Engineer: The target is a HicB family antitoxin from a type II toxin-antitoxin system of Desulfobacter latus, possibly a single domain of it: MKAEFIAIIEPSPEGGYWAMCPEIPGANGQGETIEETKLSLQQAIELILEDRREDFLRGLPQEVIQDTVMVG

The starting design is an 81-residue minibinder: SESEMIEAFRKYFESPNFLRFPLFDSEYARKLFKKIMEVADEEGLDDEFIELVELAAKGKYKKAAKIYNKLLVKLIEKKRQ

Co-folded model of the target and the binder:
């Protein structure tokens, strides 16, 4: 799993910020400061990767080998 | 209700903002949004889902993201059971 992800952060017309991660479709963040917004986005990424991993692993046949690789 | 959520989602899907929030440029992102709609229905949060998609369709992404992330937490908590 990559240790860092790209955050694209936009000022919101309402005040504060909205963010998304282009590397993780569906991940969004929001907050009143950039730091809060990044934390919000981090939490969304973590939840989505959990969901994505579970969805993929649910459909695997029994004979597959599941392992991990480190990147970076 | 479920029918109201589906109608709200359809209007959002037809809007010019669907490509930005939550990035409907992938099959997974579309499936994730459908799961969010389903958990909202199951948890009696239909009005929250309708507000979410109406805000997103208007380009009010900060407010939409706040509701979306609350529903995402509920989705994951339900799957952990």
């Amino acid at each position: 799993m990559k240790a860092e992800f790209i955050a694209i952060i936009e000022p919101s017309p309402e005040g504060g910020y909205w963010a998304m991660c282009p590397e993780i479709p569906g991940a969004n963040g929001q907050g009143e400061t950039i730091e809060e917004t990044k934390l919000s986005l981090q939490q969304a990424i973590e939840l989505i990767l959990e969901d994505r991993r579970e969805d993929f692993l649910r459909g695997l046949p029994q004979e597959v080998i599941q392992d991990t690789v480190m990147v970076g | 209700s479920e029918s109201e959520m589906i109608e709200a989602f359809r209007k959002y899907f037809e809007s010019p903002n669907f490509l930005r929030f939550p990035l409907f440029d992938s099959e997974y992102a579309r499936k994730l949004f459908k799961k969010i709609m389903e958990v909202a229905d199951e948890e009696g949060l239909d009005d929250e889902f309708i507000e979410l998609v109406e805000l997103a369709a208007k380009g009010k992404y900060k407010k939409a993201a706040k509701i979306y992330n609350k529903l995402l937490v509920k989705l994951i908590e339900k799957k952990r059971q």

How does it sit?

Analyst: Every structure and binding outcome here comes from computation, not measurement. The binder's fifth helix runs from the target's strands, where binder Lys62 pairs with Glu32, to a target helix, where binder Leu72 meets Ala44, Leu47 and Ile48. Binder Lys35, Lys79 and Arg80 form salt bridges with acidic residues farther along that helix. From the binder's second helix, Arg20 and Phe21 rest against target Trp18.

Engineer: What does Y61F do in the fifth helix?

Analyst: Predicted binding is about the same as for the parent, meaning the best design so far. Either ring lies against target Trp18, so the hydroxyl appears dispensable. The parent stays, since only improvements are carried forward.

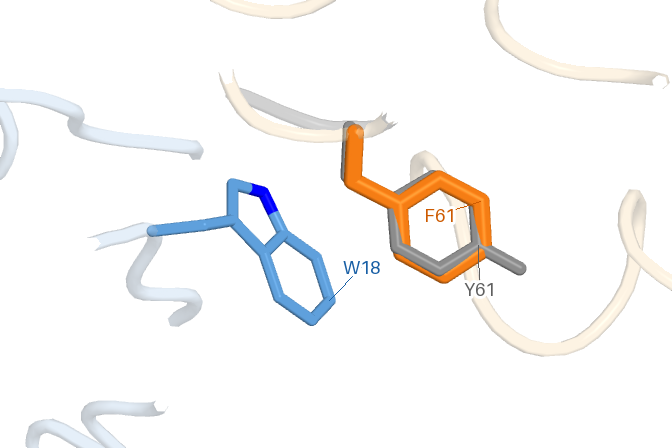
Y61F beside target Trp18, with the old side chain gray, the new one orange and the target blue. Only one of the repeated predictions is pictured each time, with dashes for its possible hydrogen bonds; only those that persist from model to model count as bonds in the text.

Engineer: And Y28K with Y61N?

Analyst: The predicted effect is neutral. In the third helix, Tyr28 touches target Ile48 and Arg52 and hydrogen-bonds to Asp51. Lys28 instead meets target Pro25 and sits against the like-charged Arg52, while Asn61 still reaches target Trp18. Neither tyrosine seems essential.

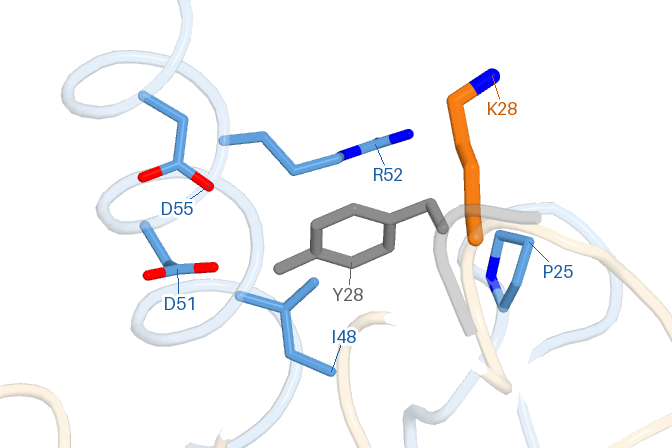
Y28K with target Pro25, Ile48, Asp51, Arg52 and Asp55.

Engineer: How does I76K fare in the fifth helix?

Analyst: It is predicted to bind worse. Lysine keeps target Leu47 and gains a salt bridge to Glu50, but gives up contact with Asp51. Binder Leu72 also loses target Leu47, suggesting that the new charge pair cannot repay the disturbed packing.

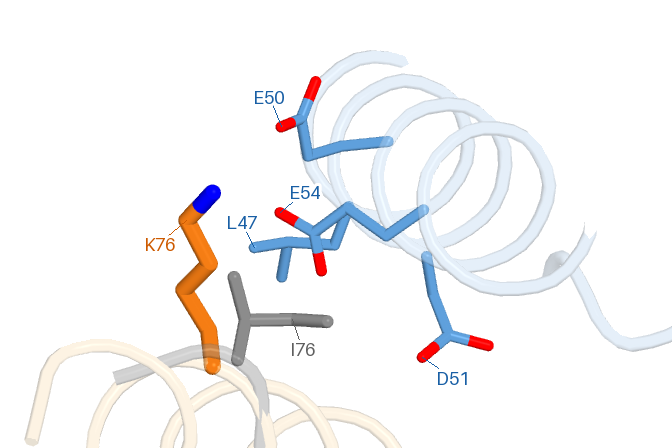
I76K with target Leu47, Glu50, Asp51 and Glu54.

Engineer: What about A29K and K60I?

Analyst: Their predicted effect is negative. Ala29, in the third helix, fits against target Pro25, whereas lysine finds no stable partner. Loop position 60 only grazes target Glu14 either way, though binder Lys63 loses its contact there. Either substitution could be responsible.

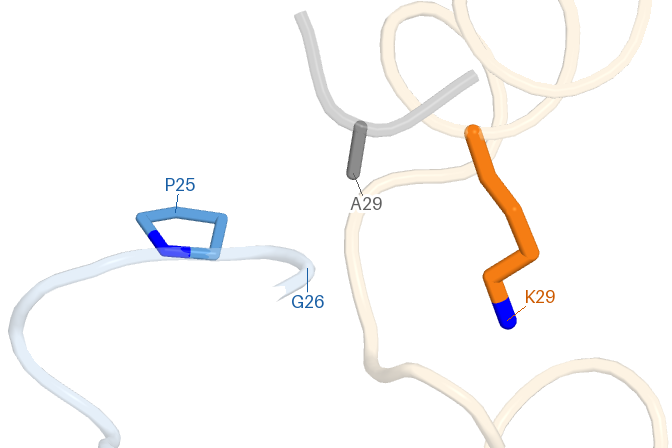
A29K with target Pro25 and Gly26.

Engineer: What happens with L75K in the fifth helix?

Analyst: The design is predicted to bind far worse. Leu75 hardly reaches target Asp51, and the variant cannot be placed reliably, so contacts do not explain the drop. Perhaps the leucine supports the binder's own fold.

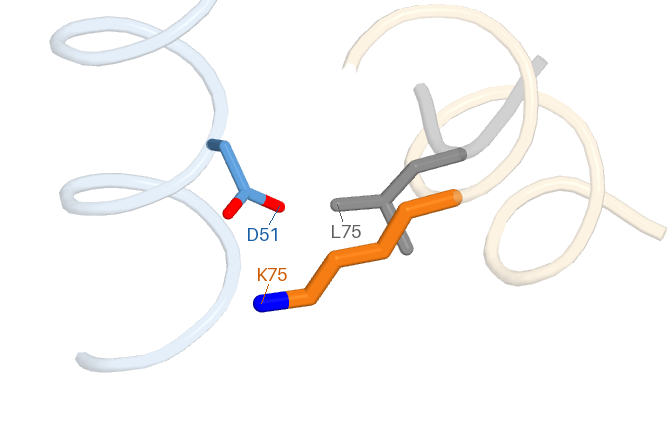
L75K with target Asp51.

Engineer: And R20K with P22E, both in the second helix?

Analyst: Predicted binding is essentially unchanged. Lysine preserves arginine's salt bridge to target Glu10 and its contact with Trp18, so either positive side chain seems to serve. Glu22 loses proline's backbone hydrogen bond to target Gly26, at no evident net cost.

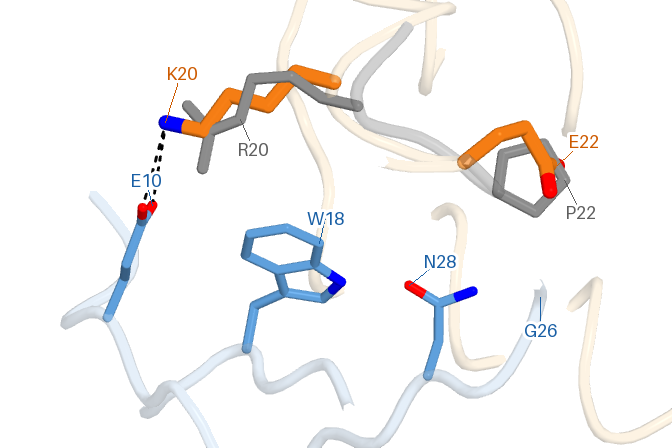
R20K and P22E with target Glu10, Trp18, Gly26 and Asn28.

Engineer: What comes of combining Y61L, L75A and I76V?

Analyst: This trial is predicted to bind worse. Leu61 retains target Trp18, Ala75 has no lasting contact, and Val76 keeps target Asp51 but loses Leu47. Binder Lys31 replaces Lys35 in pairing with target Asp55. Reduced hydrophobic packing is a plausible cause, though no substitution is isolated.

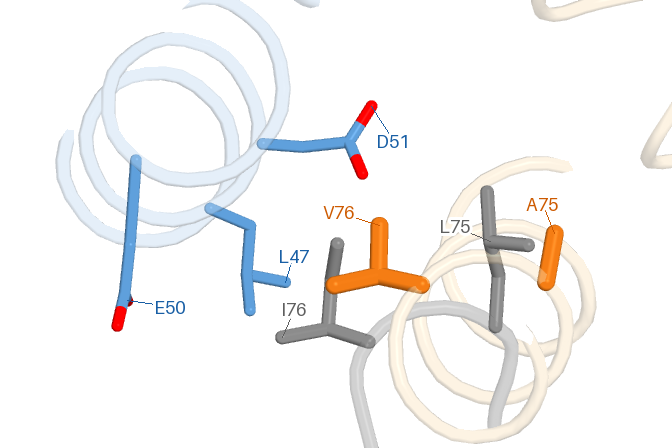
I76V and L75A with target Leu47, Glu50 and Asp51.

Engineer: How about K62F?

Analyst: The predicted effect is strongly negative. Lys62 lies along target Ser12, Tyr17 and Gln30, hydrogen-bonds to the Gly15 backbone and pairs with Glu32. Phenylalanine fills that space but can make neither polar interaction, which probably explains the loss. Binder Phe21 also slips off target Trp18.

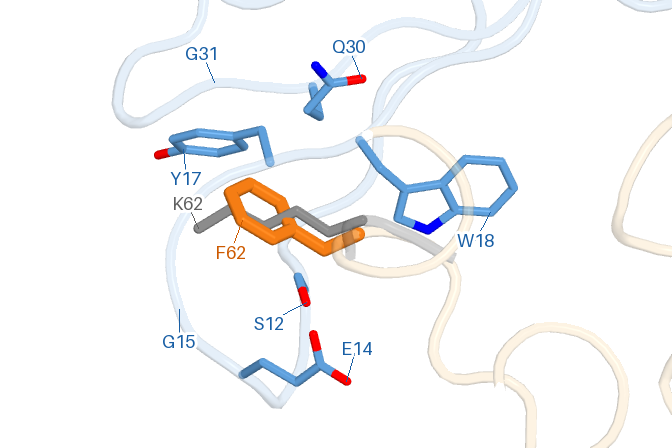
K62F with target Ser12, Gly15, Tyr17, Gln30 and their neighbors.

Engineer: What do Y28D and K66A do together?

Analyst: The pair is predicted to bind better and becomes the parent. Asp28 trades tyrosine's contacts for one with target Pro25, while Ala66, in the fifth helix, still meets target Gln30. A negative charge may suit the vicinity of target Arg52, or a small side chain may fit better at 66. The trial cannot separate these.

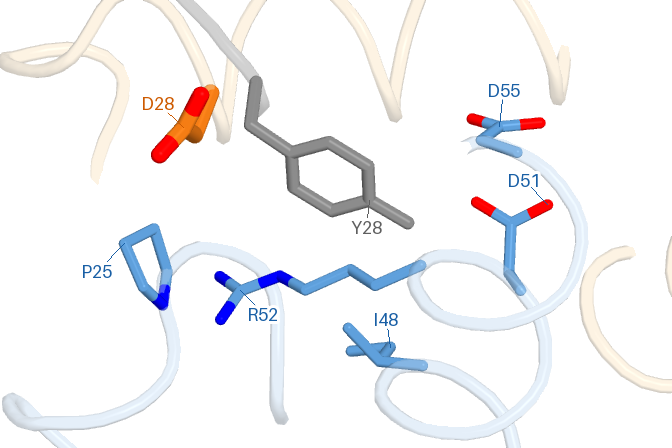
Y28D with target Pro25, Ile48, Asp51, Arg52 and Asp55.

Engineer: On that parent, what about Y61H and Y68Q?

Analyst: Predicted binding gets worse. His61 stays against target Trp18, and Gln68, also in the fifth helix, keeps the hydrogen bond to the target's Gly26 backbone and adds one to Asn28. However, binder Arg20 loses its salt bridge to target Glu10, and binder Phe21 leaves target Asn28. Those losses may outweigh the gain.

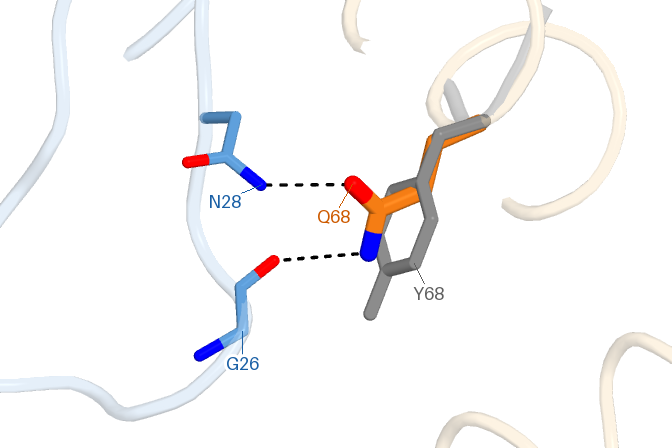
Y68Q with target Gly26 and Asn28.

Engineer: And L23G, in the loop after the second helix?

Analyst: The predicted effect is positive, so it is carried forward. Leucine rests on target Met20, while glycine only skims Met20, Pro25 and Gly26. Binder Asn69 also loses a hydrogen bond to target Ser40. These contacts do not explain the gain, though glycine might let the loop relax.

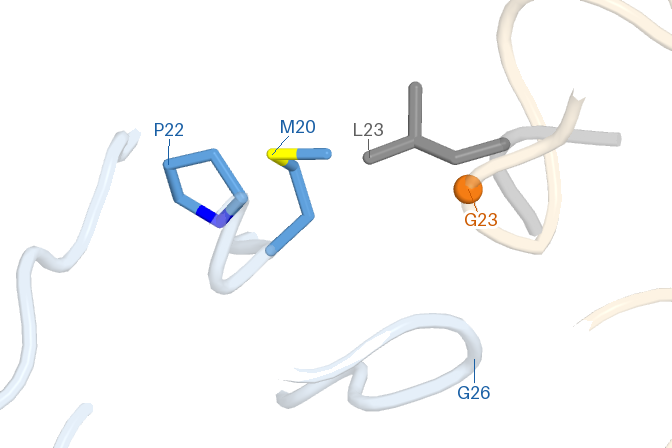
L23G with the target's Met20, Pro22 and Gly26.

Engineer: What follows from A29Y and L32W in the third helix?

Analyst: That design is predicted to bind far worse. Tyr29 loses alanine's contact with target Pro25, while Trp32 keeps target Ile48 and extends to Asp51. Binder Pro22 loses a backbone hydrogen bond to target Asn28, and binder Lys62 leaves target Gln30. The bulky rings may shift how the binder sits.

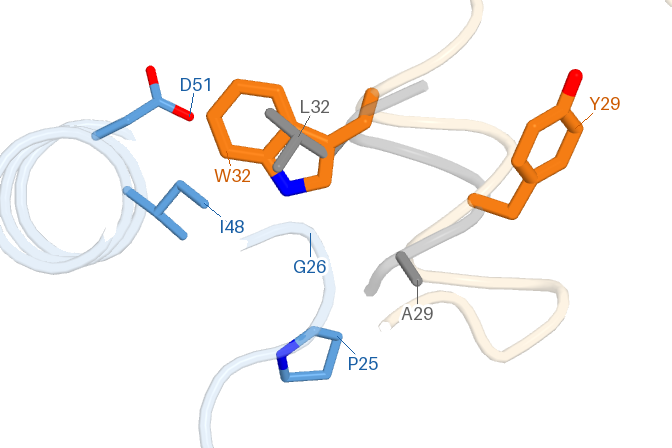
L32W and A29Y with target Pro25, Gly26, Ile48 and Asp51.

Engineer: How does V73I compare?

Analyst: It makes no real predicted difference. This fifth-helix valine just brushes target Leu47, and isoleucine adds only a glancing approach to target Gln43. The position seems too peripheral for an extra carbon to matter.

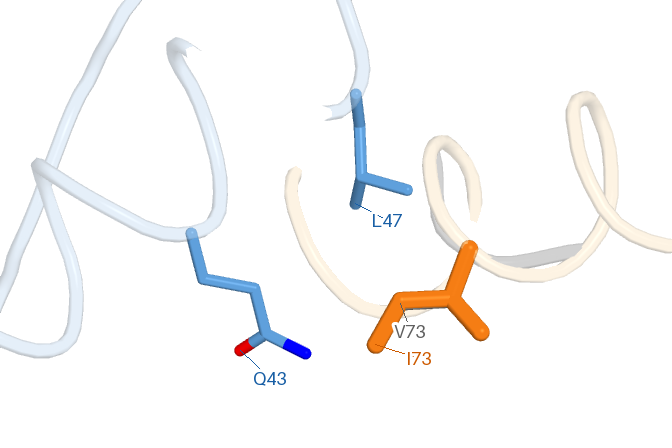
V73I with target Gln43 and Leu47.

Engineer: What about L75F with K79R?

Analyst: Together they have a negative predicted effect. Phe75 makes fuller contact with target Asp51. Arg79 keeps the salt bridges to target Asp51 and Asp55 but loses Glu54, and remains near the like-charged Arg58. Lysine may fit this acidic cluster better, although the ring at 75 could also be responsible.

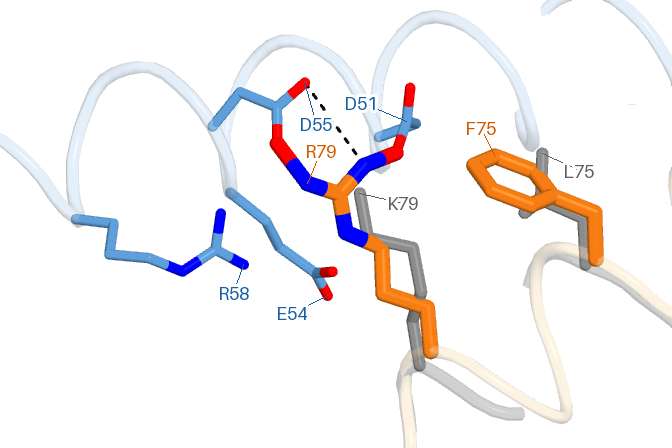
K79R and L75F with target Asp51, Glu54, Asp55 and Arg58.

Engineer: And L72F?

Analyst: It is predicted to bind far worse. Phenylalanine retains target Leu47 and Ile48 but loses Ala44. Farther away, binder Pro22 and Lys62 lose contacts with target Asn28 and Gln30, respectively. Both side chains are hydrophobic, so shape is the likely issue: branched leucine may settle where a flat ring cannot.

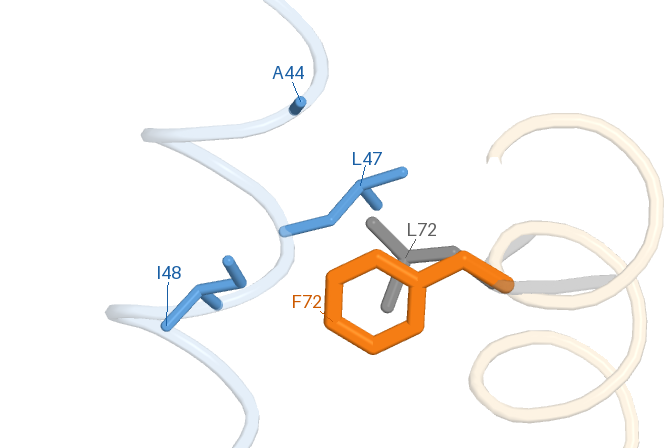
L72F with target Ala44, Leu47 and Ile48.

Engineer: What do P22F, Y61F and K74L give?

Analyst: The combination is predicted to bind better and is the new parent. Phe22 loses proline's backbone hydrogen bonds to target Gly26 and Asn28, but binder Phe21 gains one to Asn28. Phe61 keeps target Trp18, and position 74 in the fifth helix has no stable target contact either way. Y61F alone is neutral on the starting design, which hints at the other substitutions without isolating either.

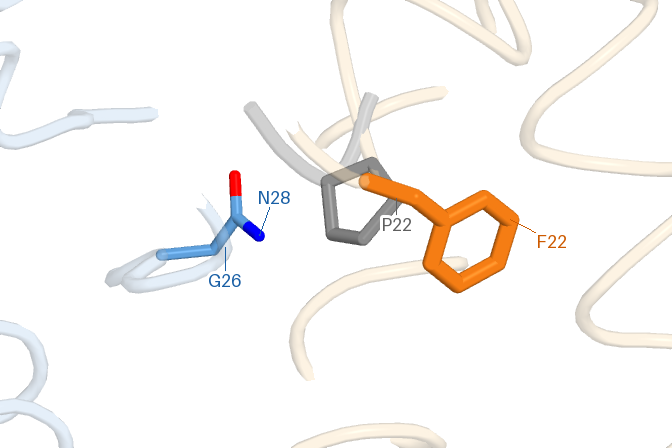
P22F with target Gly26 and Asn28.

Engineer: How do R20K, F21L and F22Y fare?

Analyst: The predicted effect is large and negative. Lys20 keeps target Glu10 and Trp18, and Tyr22 remains at the fringe. Leu21 still touches target Trp18 and Asn28 but loses the backbone hydrogen bond. Since R20K is tolerated in an earlier pair, I suspect the lost ring at 21, though Tyr22 may contribute.

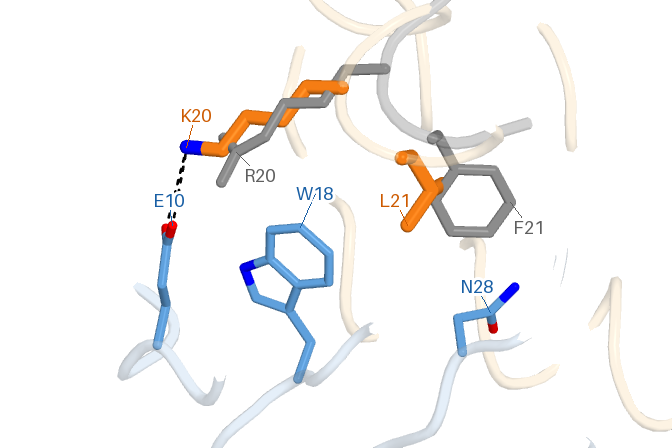
F21L and R20K with target Glu10, Trp18 and Asn28.

Engineer: And D28G, L32Q and K62M?

Analyst: They are predicted to bind far worse. In this parent Asp28 forms a salt bridge with target Arg52, which glycine gives up. Gln32 puts a polar group against target Ile48. Met62 stays beside target Ser12 and Gln30 but loses the bonds to Gly15 and Glu32, echoing K62F. All three could contribute.

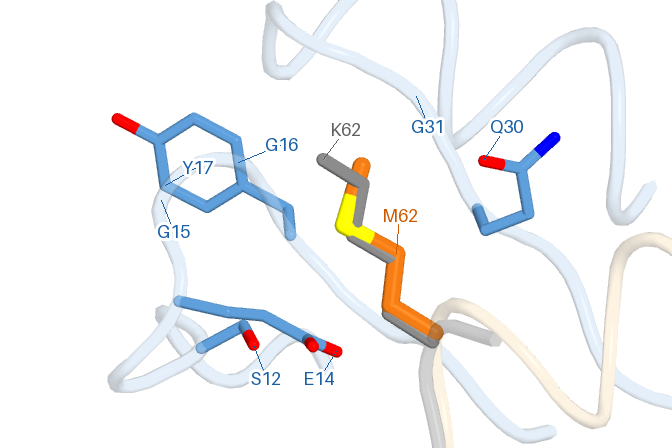
K62M with target Ser12, Gly15, Gly16, Gln30 and their neighbors.

Engineer: What does K60E do?

Analyst: Predicted binding stays level, and the parent is retained. The loop lysine scarcely reaches target Glu14, and glutamate has no settled contact, so charge here appears to matter little.

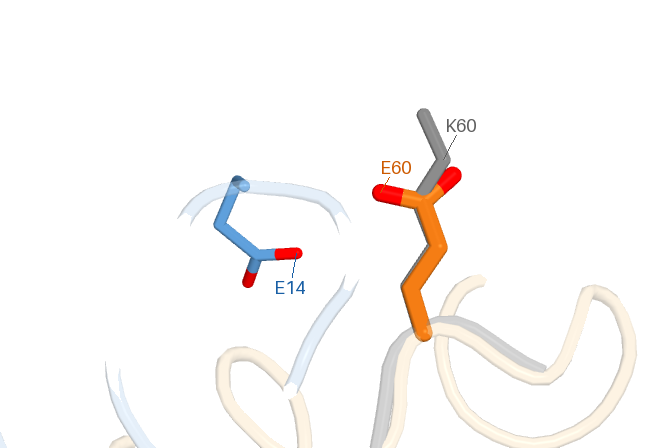
K60E with target Glu14.

Engineer: Which design is best overall?

Analyst: The one carrying P22F, L23G, Y28D, Y61F, K66A and K74L. It has a confidently modelled interface and is predicted to bind far better than the start. Its sequence is: SESEMIEAFRKYFESPNFLRFFGFDSEDARKLFKKIMEVADEEGLDDEFIELVELAAKGKFKKAAAIYNKLLVLLIEKKRQ

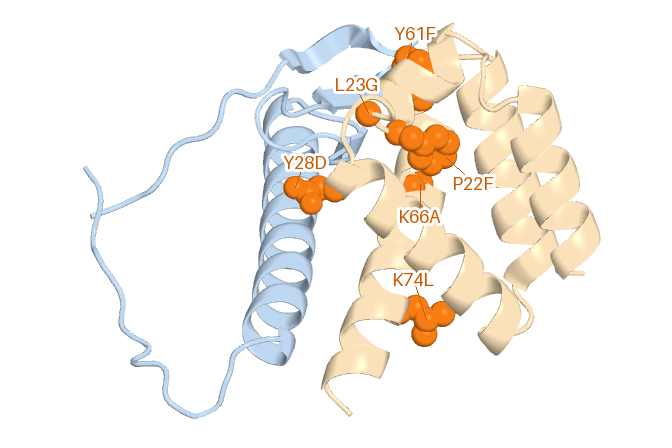
The final complex, with the target pale blue, the binder pale orange and side chains that differ from the start as orange spheres.

Engineer: So what does this target want from a binder?

Analyst: The predictions favor closely fitted aliphatic side chains against the target's helix: binder Leu72 at target Ala44, Leu47 and Ile48, with binder Ile76 and probably Leu32 alongside. At the target's strands, they favor lysine at binder position 62, reaching target Glu32 and the Gly15 backbone. They also appear to favor a positive residue at 20 for target Glu10 and phenylalanine at 21 for target Trp18 and Asn28, while position 61 is more tolerant.

Around these, the best design matches charges, with binder Lys35, Lys79 and Arg80 facing the acidic stretch from target Glu50 to Asp55, and binder Asp28 facing target Arg52. Glycine is favored at binder position 23, while Phe22, Ala66 and Leu74, like Asp28, are supported only in combinations.

The predictions argue against phenylalanine at 72, lysine at 75 or 76, and removing the charge at 62. Less certainly, they disfavor large side chains at 29, tryptophan or glutamine at 32, and arginine at 79. An added salt bridge or hydrogen bond does not assure better predicted binding when existing contacts are lost along with it.